# Tuning a minibinder against ribosome-binding factor A

The surface this binder covers on ribosome-binding factor A from Thermoprotei is made of short helical stretches and the loops between them. It mixes exposed aromatic and aliphatic side chains with charged groups and accessible backbone. The binder has 89 residues and is mostly helical. Every structure and outcome here comes from calculation, and none from a binding experiment.

Target sequence: MEKGILLNKLTRAEEALRKVVVPGYNIDVISSGIVSKLRISNDGRKLAVYLNFSSKEPACLFRRFISDTVWSTIAENIRDTLVNISLFDEVLVLDDSSESLLIQLE

Starting binder: SIEEKAEELARRIAERFKRAGFKPSFSLGGGAKEARELQEIFAEWAAEELGEENPEKLEEALEKNPELREIYLKGYAKFVEILKEEASQ

Predicted structure:
Amino acid sequence: MEKGILLNKLTRAEEALRKVVVPGYNIDVISSGIVSKLRISNDGRKLAVYLNFSSKEPACLFRRFISDTVWSTIAENIRDTLVNISLFDEVLVLDDSSESLLIQLE
Amino acid sequence: SIEEKAEELARRIAERFKRAGFKPSFSLGGGAKEARELQEIFAEWAAEELGEENPEKLEEALEKNPELREIYLKGYAKFVEILKEEASQ
């Protein structure tokens, strides 16, 4: 049951993220490959979203050609969307490679 | 136009994708992995369509050519759109 609840929360988070579009392109942040992975805390109250911000993989070309300003917008939109679904007390958006915060949540 | 070339690229690759029998699910819970796989396939077949030897050479060309870059990125976005429409049928 605990795993089922956590998996349901992750599924709902991904569903919400599929509605967040990449500025300038008609594609969501999941399908574009910008989101690398999601991690949920054991109590289900915290969610970490990892982005391919500094990825060196050739296939992640949105990373290479999106400006820092656009990346900031994407990170903020992800955070706002996930806060608005009211499933988590805290949402972190991080660079997958460095695990550095891309935005600071309040 | 860039948009017309992007759509042409997308439709050619989506048709090849369908002929090859691939069926993305767009199911919840595996989206990031599926997106990586689609990007890898698209890069390989876009390199062929655009006359590059492989995805690495394509990437080098995209760094030098902003118009081609937009064709590629918008092409991928359209490719995903086409696949999502087909999956919903």
């Amino acid at each position: 049951m605990e795993k089922g609840i956590l998996l349901n929360k992750l599924t709902r988070a991904e569903e919400a993220l599929r509605k967040v579009v990449v500025p300038g392109y008609n594609i969501d942040v999941i399908s574009s490959g910008i989101v690398s992975k999601l991690r949920i805390s054991n109590d289900g109250r915290k969610l970490a979203v990892y982005l391919n911000f500094s990825s060196k993989e050739p296939a992640c070309l949105f990373r290479r050609f999106i400006s820092d300003t656009v990346w900031s917008t994407i990170a903020e939109n992800i955070r706002d969307t996930l806060v608005n679904i009211s499933l988590f007390d805290e949402v972190l958006v991080l660079d997958d490679s460095s695990e550095s915060l891309l935005i600071q949540l309040e | 136009s860039i948009e017309e070339k992007a759509e042409e690229l997308a439709r050619r690759i989506a048709e090849r994708f369908k002929r090859a029998g691939f069926k993305p699910s767009f199911s919840l819970g595996g989206g990031a992995k599926e997106a990586r796989e689609l990007q890898e396939i698209f890069a390989e077949w876009a390199a062929e369509e655009l006359g590059e030897e492989n995805p690495e050479k394509l990437e080098e060309a995209l760094e030098k050519n902003p118009e081609l870059r937009e064709i590629y990125l918008k092409g991928y976005a359209k490719f995903v759109e086409i696949l999502k429409e087909e999956a919903s049928q």

In the starting model, binder helix 4 lies across target Y25, I27, L61, F62 and F65. Helix 3 meets target R64, helix 2 approaches target S31 and A59, and the glycine-rich loop before helix 2 runs past target T11, E14 and E15. Each variant is compared with the parent sequence, the best design up to that point. All swaps are in the binder.

## 1. G30->R

G30->R is predicted to be neutral, and the parent sequence stays. The loop glycine only grazes target E14, and so does the arginine. Although the charges are complementary, no salt bridge forms.

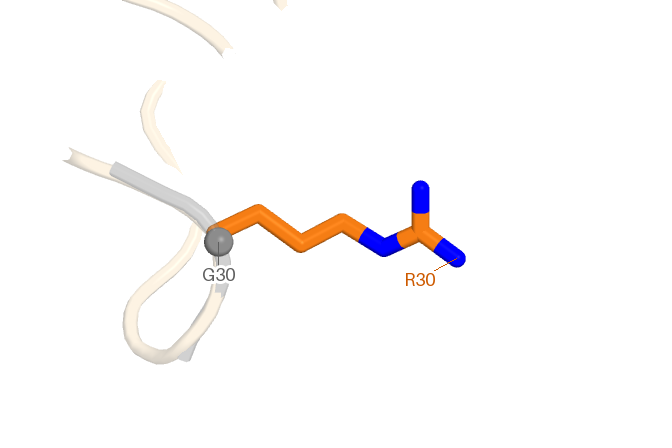
G30->R, with the old side chain gray and the new one orange; target residues, blue in these close-ups, are too distant to appear here. Each close-up shows one of several predicted models, with close polar atoms joined by dashes; a bond that most other predictions lack is treated as absent in the text.

## 2. E63->K

The charge reversal E63->K is also neutral in the prediction, and is not kept. In helix 3, the glutamate forms a salt bridge with target R64 and rests against target F65. Lysine retains only the F65 contact, which suggests that this ion pair contributes little.

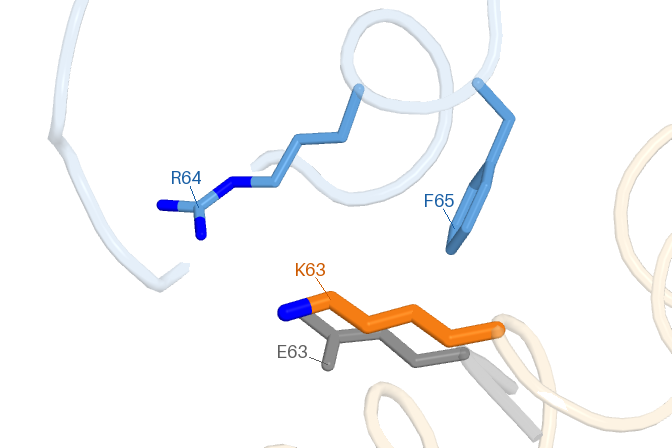
E63->K beside target R64 and F65.

## 3. E59->G

E59->G makes no appreciable predicted difference and is set aside. This helix 3 glutamate touches target P58 and L61 and also pairs with target R64. Glycine gives up nearly all of that, while binder L58 picks up target L61. The side chain appears dispensable.

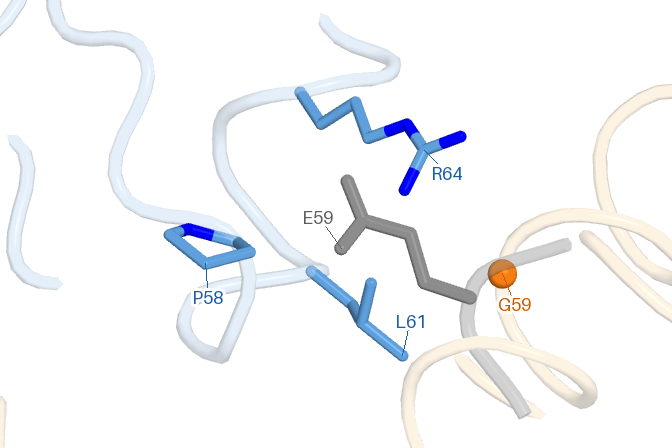
E59->G with target P58, L61 and R64.

## 4. A35->G and Y76->F

Together, A35->G and Y76->F are predicted to be deleterious, so the parent sequence stands. In helix 2, glycine removes the methyl group that sits against target S31. In helix 4, phenylalanine still contacts target I27 and F62 and adds S32, but lacks the hydroxyl that hydrogen-bonds to the target S31 backbone. Both swaps take something from around S31, and either could be responsible.

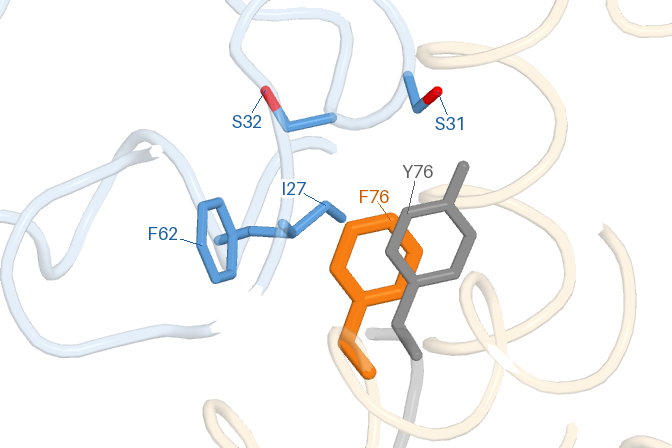
Y76->F among target I27, S31, S32 and F62.

## 5. E59->Y

The prediction for E59->Y is neutral, and the swap is dropped. Tyrosine lies against target P58 and L61, as the glutamate does, but loses target R64. An aromatic ring seems to offer no more here than glycine.

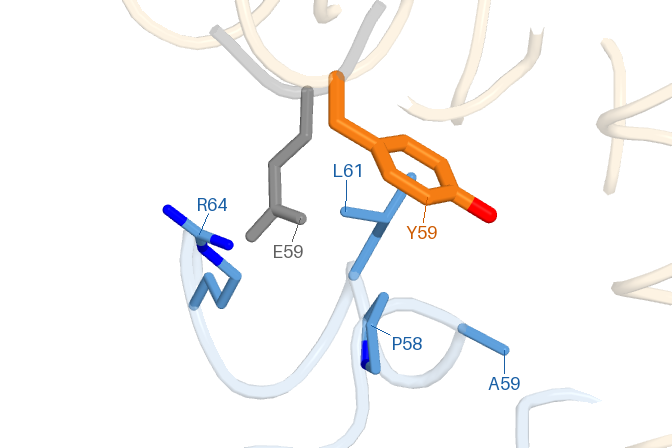
E59->Y near target P58, A59, L61 and R64.

## 6. L62->M and L73->I

Combining L62->M with L73->I is predicted to be deleterious, and neither is retained. Methionine in helix 3 keeps the leucine's contact with target F65. In helix 4, isoleucine still meets target Y25, F62 and F65 but no longer L61. Its beta-branched shape may suit the helix or this aromatic cluster less well, though the two swaps cannot be separated.

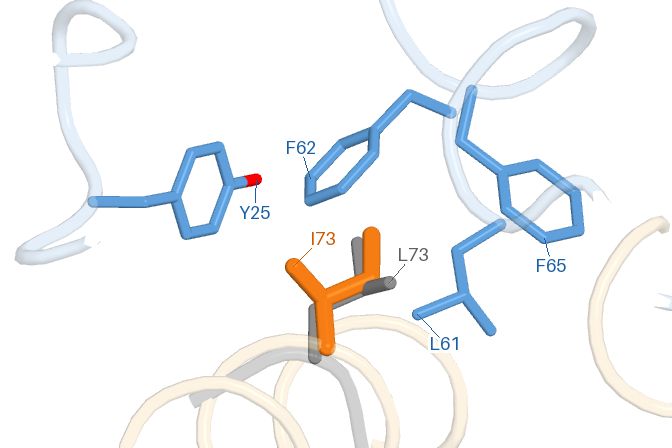
L73->I facing target Y25, L61, F62 and F65.

## 7. Q39->N

Q39->N is predicted to be beneficial and gives a new parent sequence. The helix 2 glutamine touches target A59. Asparagine, one methylene shorter, keeps that contact and adds a hydrogen bond to the target S32 backbone. Binder E40 also gains target A59, and binder Y76 gains target S32. The shorter amide probably sits at a better distance from the backbone, letting its neighbors settle closer.

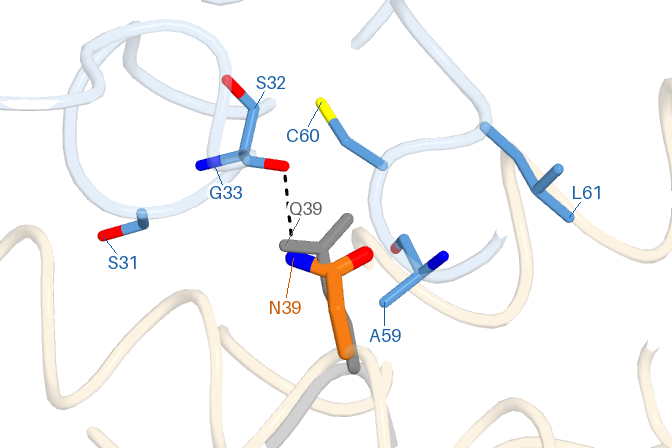
Q39->N between target S31, S32 and G33 and target A59, C60 and L61.

## 8. E59->V and V80->W

The pair E59->V and V80->W comes out as deleterious in the prediction and is discarded. Valine at 59 stays against target L61 and R64 without the salt bridge. Tryptophan in helix 4 keeps target I27 and hydrogen-bonds to the target S31 backbone, while binder K84 loses its own bond to S31. Given the tolerance of position 59, the bulky indole is the likelier cause, though it is not tested alone.

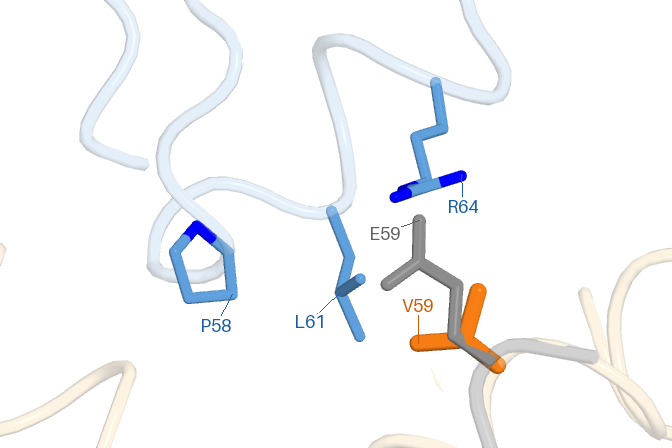
E59->V alongside target P58, L61 and R64.

## 9. L28->M and E81->D

L28->M with E81->D is predicted to be neutral, leaving the parent sequence in place. The loop leucine rests on target T11 and E15, whereas methionine only brushes target E14. In helix 4, the shorter aspartate loses the glutamate's hydrogen bond to target N26. Neither interaction appears essential.

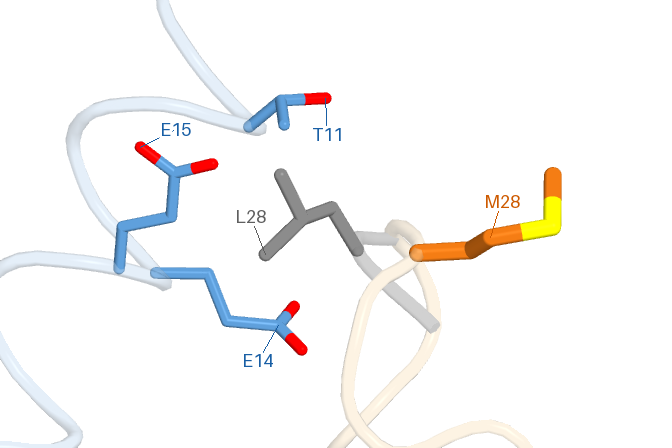
L28->M near target T11, E14 and E15.

## 10. E70->D and V80->E

E70->D and V80->E together are predicted to be strongly deleterious, and are not carried forward. Aspartate in helix 4 preserves the hydrogen bond to target Y25 but loses the packing against it. Glutamate at 80 reaches target S31 and puts a carboxylate against target I27, where valine offers a nonpolar surface. Binder Y76 also loses target S32, and binder E81 its bond to target N26. Partly burying a charge is a plausible cost, although the shortening at 70 may share the blame.

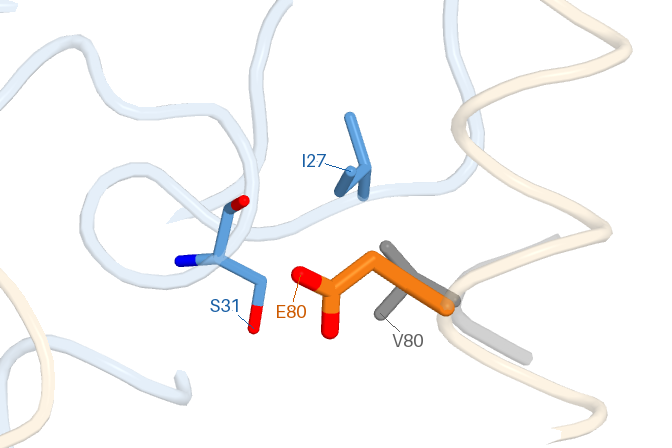
V80->E against target I27 and S31.

## 11. A32->L

No real change is predicted for A32->L, which is not adopted. The helix 2 alanine sits just short of the target, and leucine extends far enough to meet target I30, V35 and K37. There is room for the bulk, but the new contacts bring no evident gain.

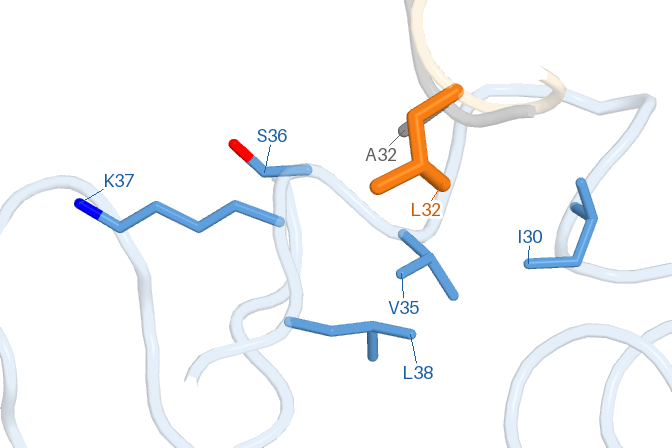
A32->L facing target I30, V35, S36, K37 and L38.

## 12. G29->Y

G29->Y is predicted to be neutral, so the glycine remains. Its backbone hydrogen bond to target E14 is lost, and the tyrosine lies against target L7 and L10. Binder G30 takes over the bond to E14, which may explain why the loop tolerates the ring.

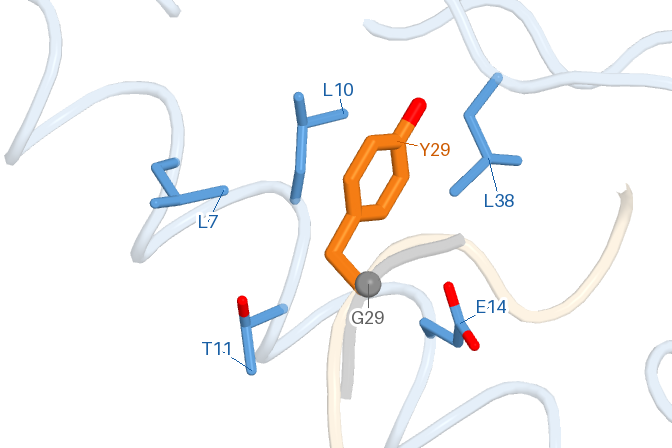
G29->Y with target L7, L10, T11, E14 and L38.

## 13. K74->L and K84->N

A deleterious effect is predicted for K74->L with K84->N, and both helix 4 lysines stay. Leucine maintains the contact with target Y25. Asparagine at 84 loses the salt bridge to target D28 and the hydrogen bond to target S31, though it also removes a positive charge near target R18. Those polar losses are the more obvious explanation, but binder E70 also loses its packing against target Y25, and neither swap is isolated.

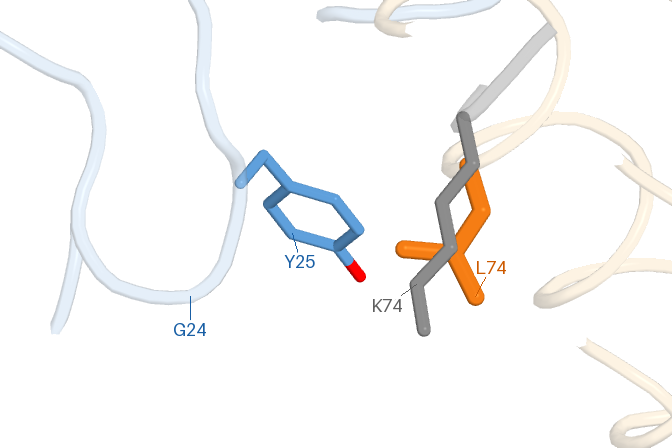
K74->L beside target G24 and Y25.

## 14. A35->G and E63->A

Pairing A35->G with E63->A is predicted to be deleterious, and the parent sequence is unchanged. Glycine again gives up the close fit against target S31, while alanine at 63 keeps target F65 and loses R64. Since E63->K loses R64 without penalty, suspicion falls on the glycine, which may also loosen helix 2. That remains an inference, because A35->G is not tried alone.

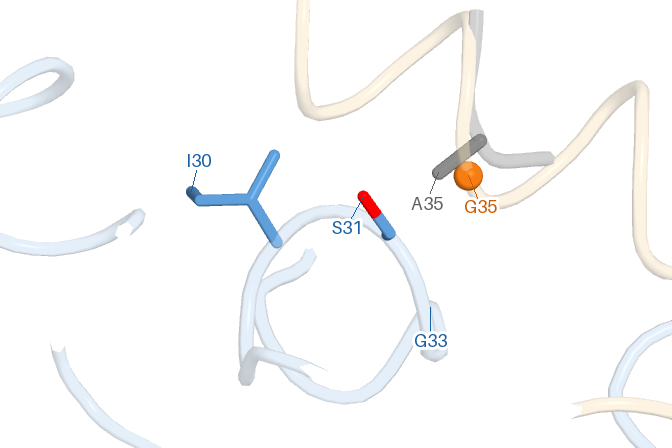
A35->G near target I30, S31 and G33.

## 15. E40->D

For E40->D the predicted effect is neutral, and glutamate is retained. The shorter helix 2 side chain falls away from target A59. Binder N39 loses A59 too, while binder A43 gains target L61. The A59 contacts seem to be minor or replaceable.

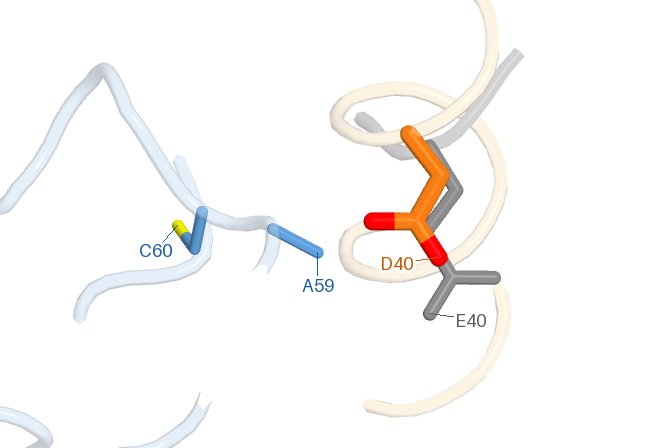
E40->D next to target A59 and C60.

## 16. L28->P and L73->M

L28->P with L73->M is predicted to be beneficial, and both enter the parent sequence. Proline keeps the leucine's contacts with target T11 and E15, and neighboring binder S27 gains a backbone hydrogen bond to target R18. Methionine holds target Y25, F62 and F65 but releases L61, which binder A43 now touches.

Proline may stiffen the loop in a useful shape, and flexible methionine may fit well among the rings, but neither can be credited separately. Isoleucine at 73 contacts the same target residues as methionine, so the loss of L61 does not by itself explain variant 6.

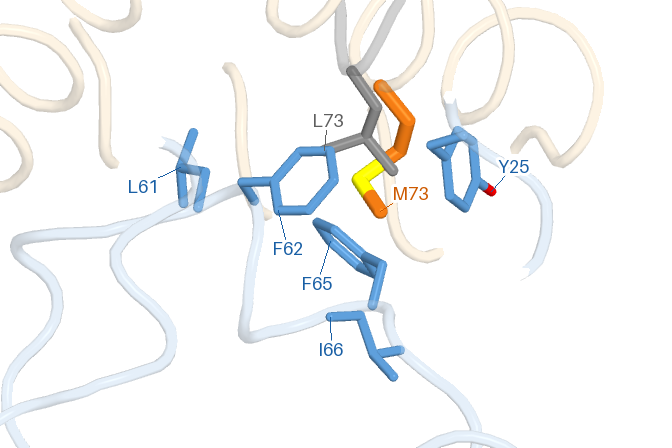
L73->M among target Y25, L61, F62, F65 and I66.

## 17. G31->L

G31->L is predicted to be deleterious and is left behind. At the start of helix 2, the glycine's backbone hydrogen-bonds to target E14. With leucine that bond disappears and the binder shifts, leaving the new side chain only skimming target S31 and C60. Binder P28 moves from target T11 and E15 to E14 and I30. The original arrangement probably has no room for so large a side chain.

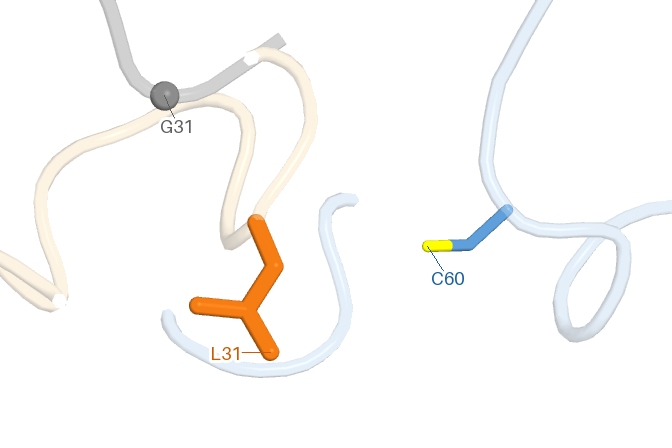
G31->L near target C60, with the old binder superimposed on the new pose.

## 18. E59->H

E59->H has a neutral predicted outcome and is not taken up. Histidine exchanges the salt bridge with target R64 for packing against R64 and F65, while keeping target L61. Like glycine and tyrosine, it points to a permissive position.

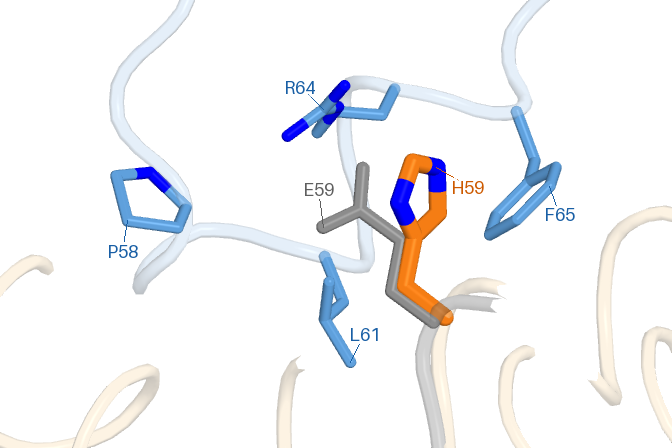
E59->H with target P58, L61, R64 and F65.

## 19. A32->I and E63->K

A32->I with E63->K is predicted to be neutral, and the parent sequence holds. Where alanine hardly reaches the target, isoleucine meets target V35, S36, K37 and L38. Lysine keeps target F65 but replaces the salt bridge with a like charge near target R64, and binder G29 loses its bond to target E14. The result agrees with the earlier single swaps at 32 and 63.

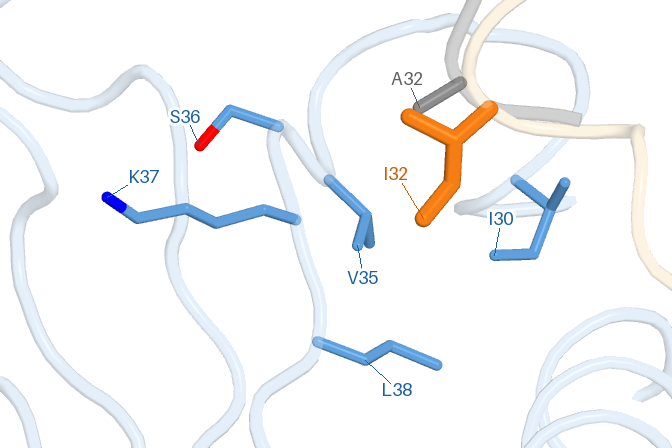
A32->I beside target I30, V35, S36, K37 and L38.

## The resulting design

The best design carries L28->P, Q39->N and L73->M. It is predicted to improve on the starting binder, and its interface is modeled with confidence.

Final binder: SIEEKAEELARRIAERFKRAGFKPSFSPGGGAKEARELNEIFAEWAAEELGEENPEKLEEALEKNPELREIYMKGYAKFVEILKEEASQ

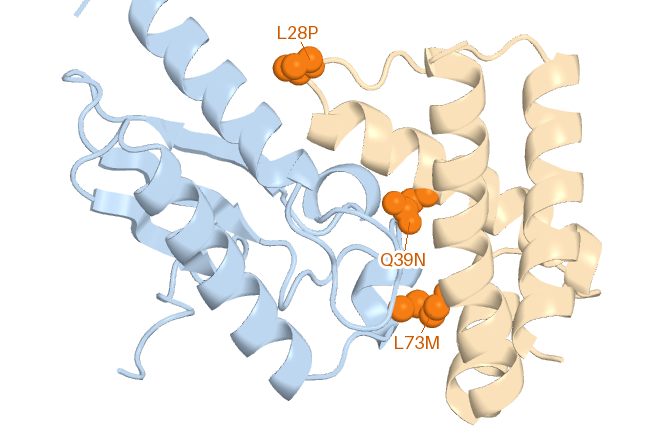
The final complex, with the target pale blue, the binder pale orange and the side chains that differ from the start as orange spheres.

## What this target wants from a binder

The predictions favor a nonpolar helix 4 face over target Y25, I27, F62 and F65. Methionine at binder 73, introduced together with proline at 28, suits the aromatic cluster, and a compact hydrophobic residue such as valine at 80 suits target I27. Variants with isoleucine at 73, or tryptophan or especially glutamate at 80, fare worse, although each carries a second swap.

Around target S31 and S32, the models favor a close fit with well-placed hydrogen bonds. Asparagine at binder 39 is the clearest case, since it helps on its own. Paired swaps give weaker support for keeping alanine at 35, tyrosine at 76 and lysine at 84, opposite target D28. Near target E14 and R18, the binder works largely through its backbone, and glycine at 31 is preferred to a bulky leucine.

The salt bridges from binder 59 and 63 to target R64 each appear optional, and larger side chains at 29, 30 or 32 bring no predicted gain. The predictions favor preserving the nonpolar center and the backbone hydrogen bonds beside it, while avoiding bulk at 31 and, probably, bulk or negative charge against target I27.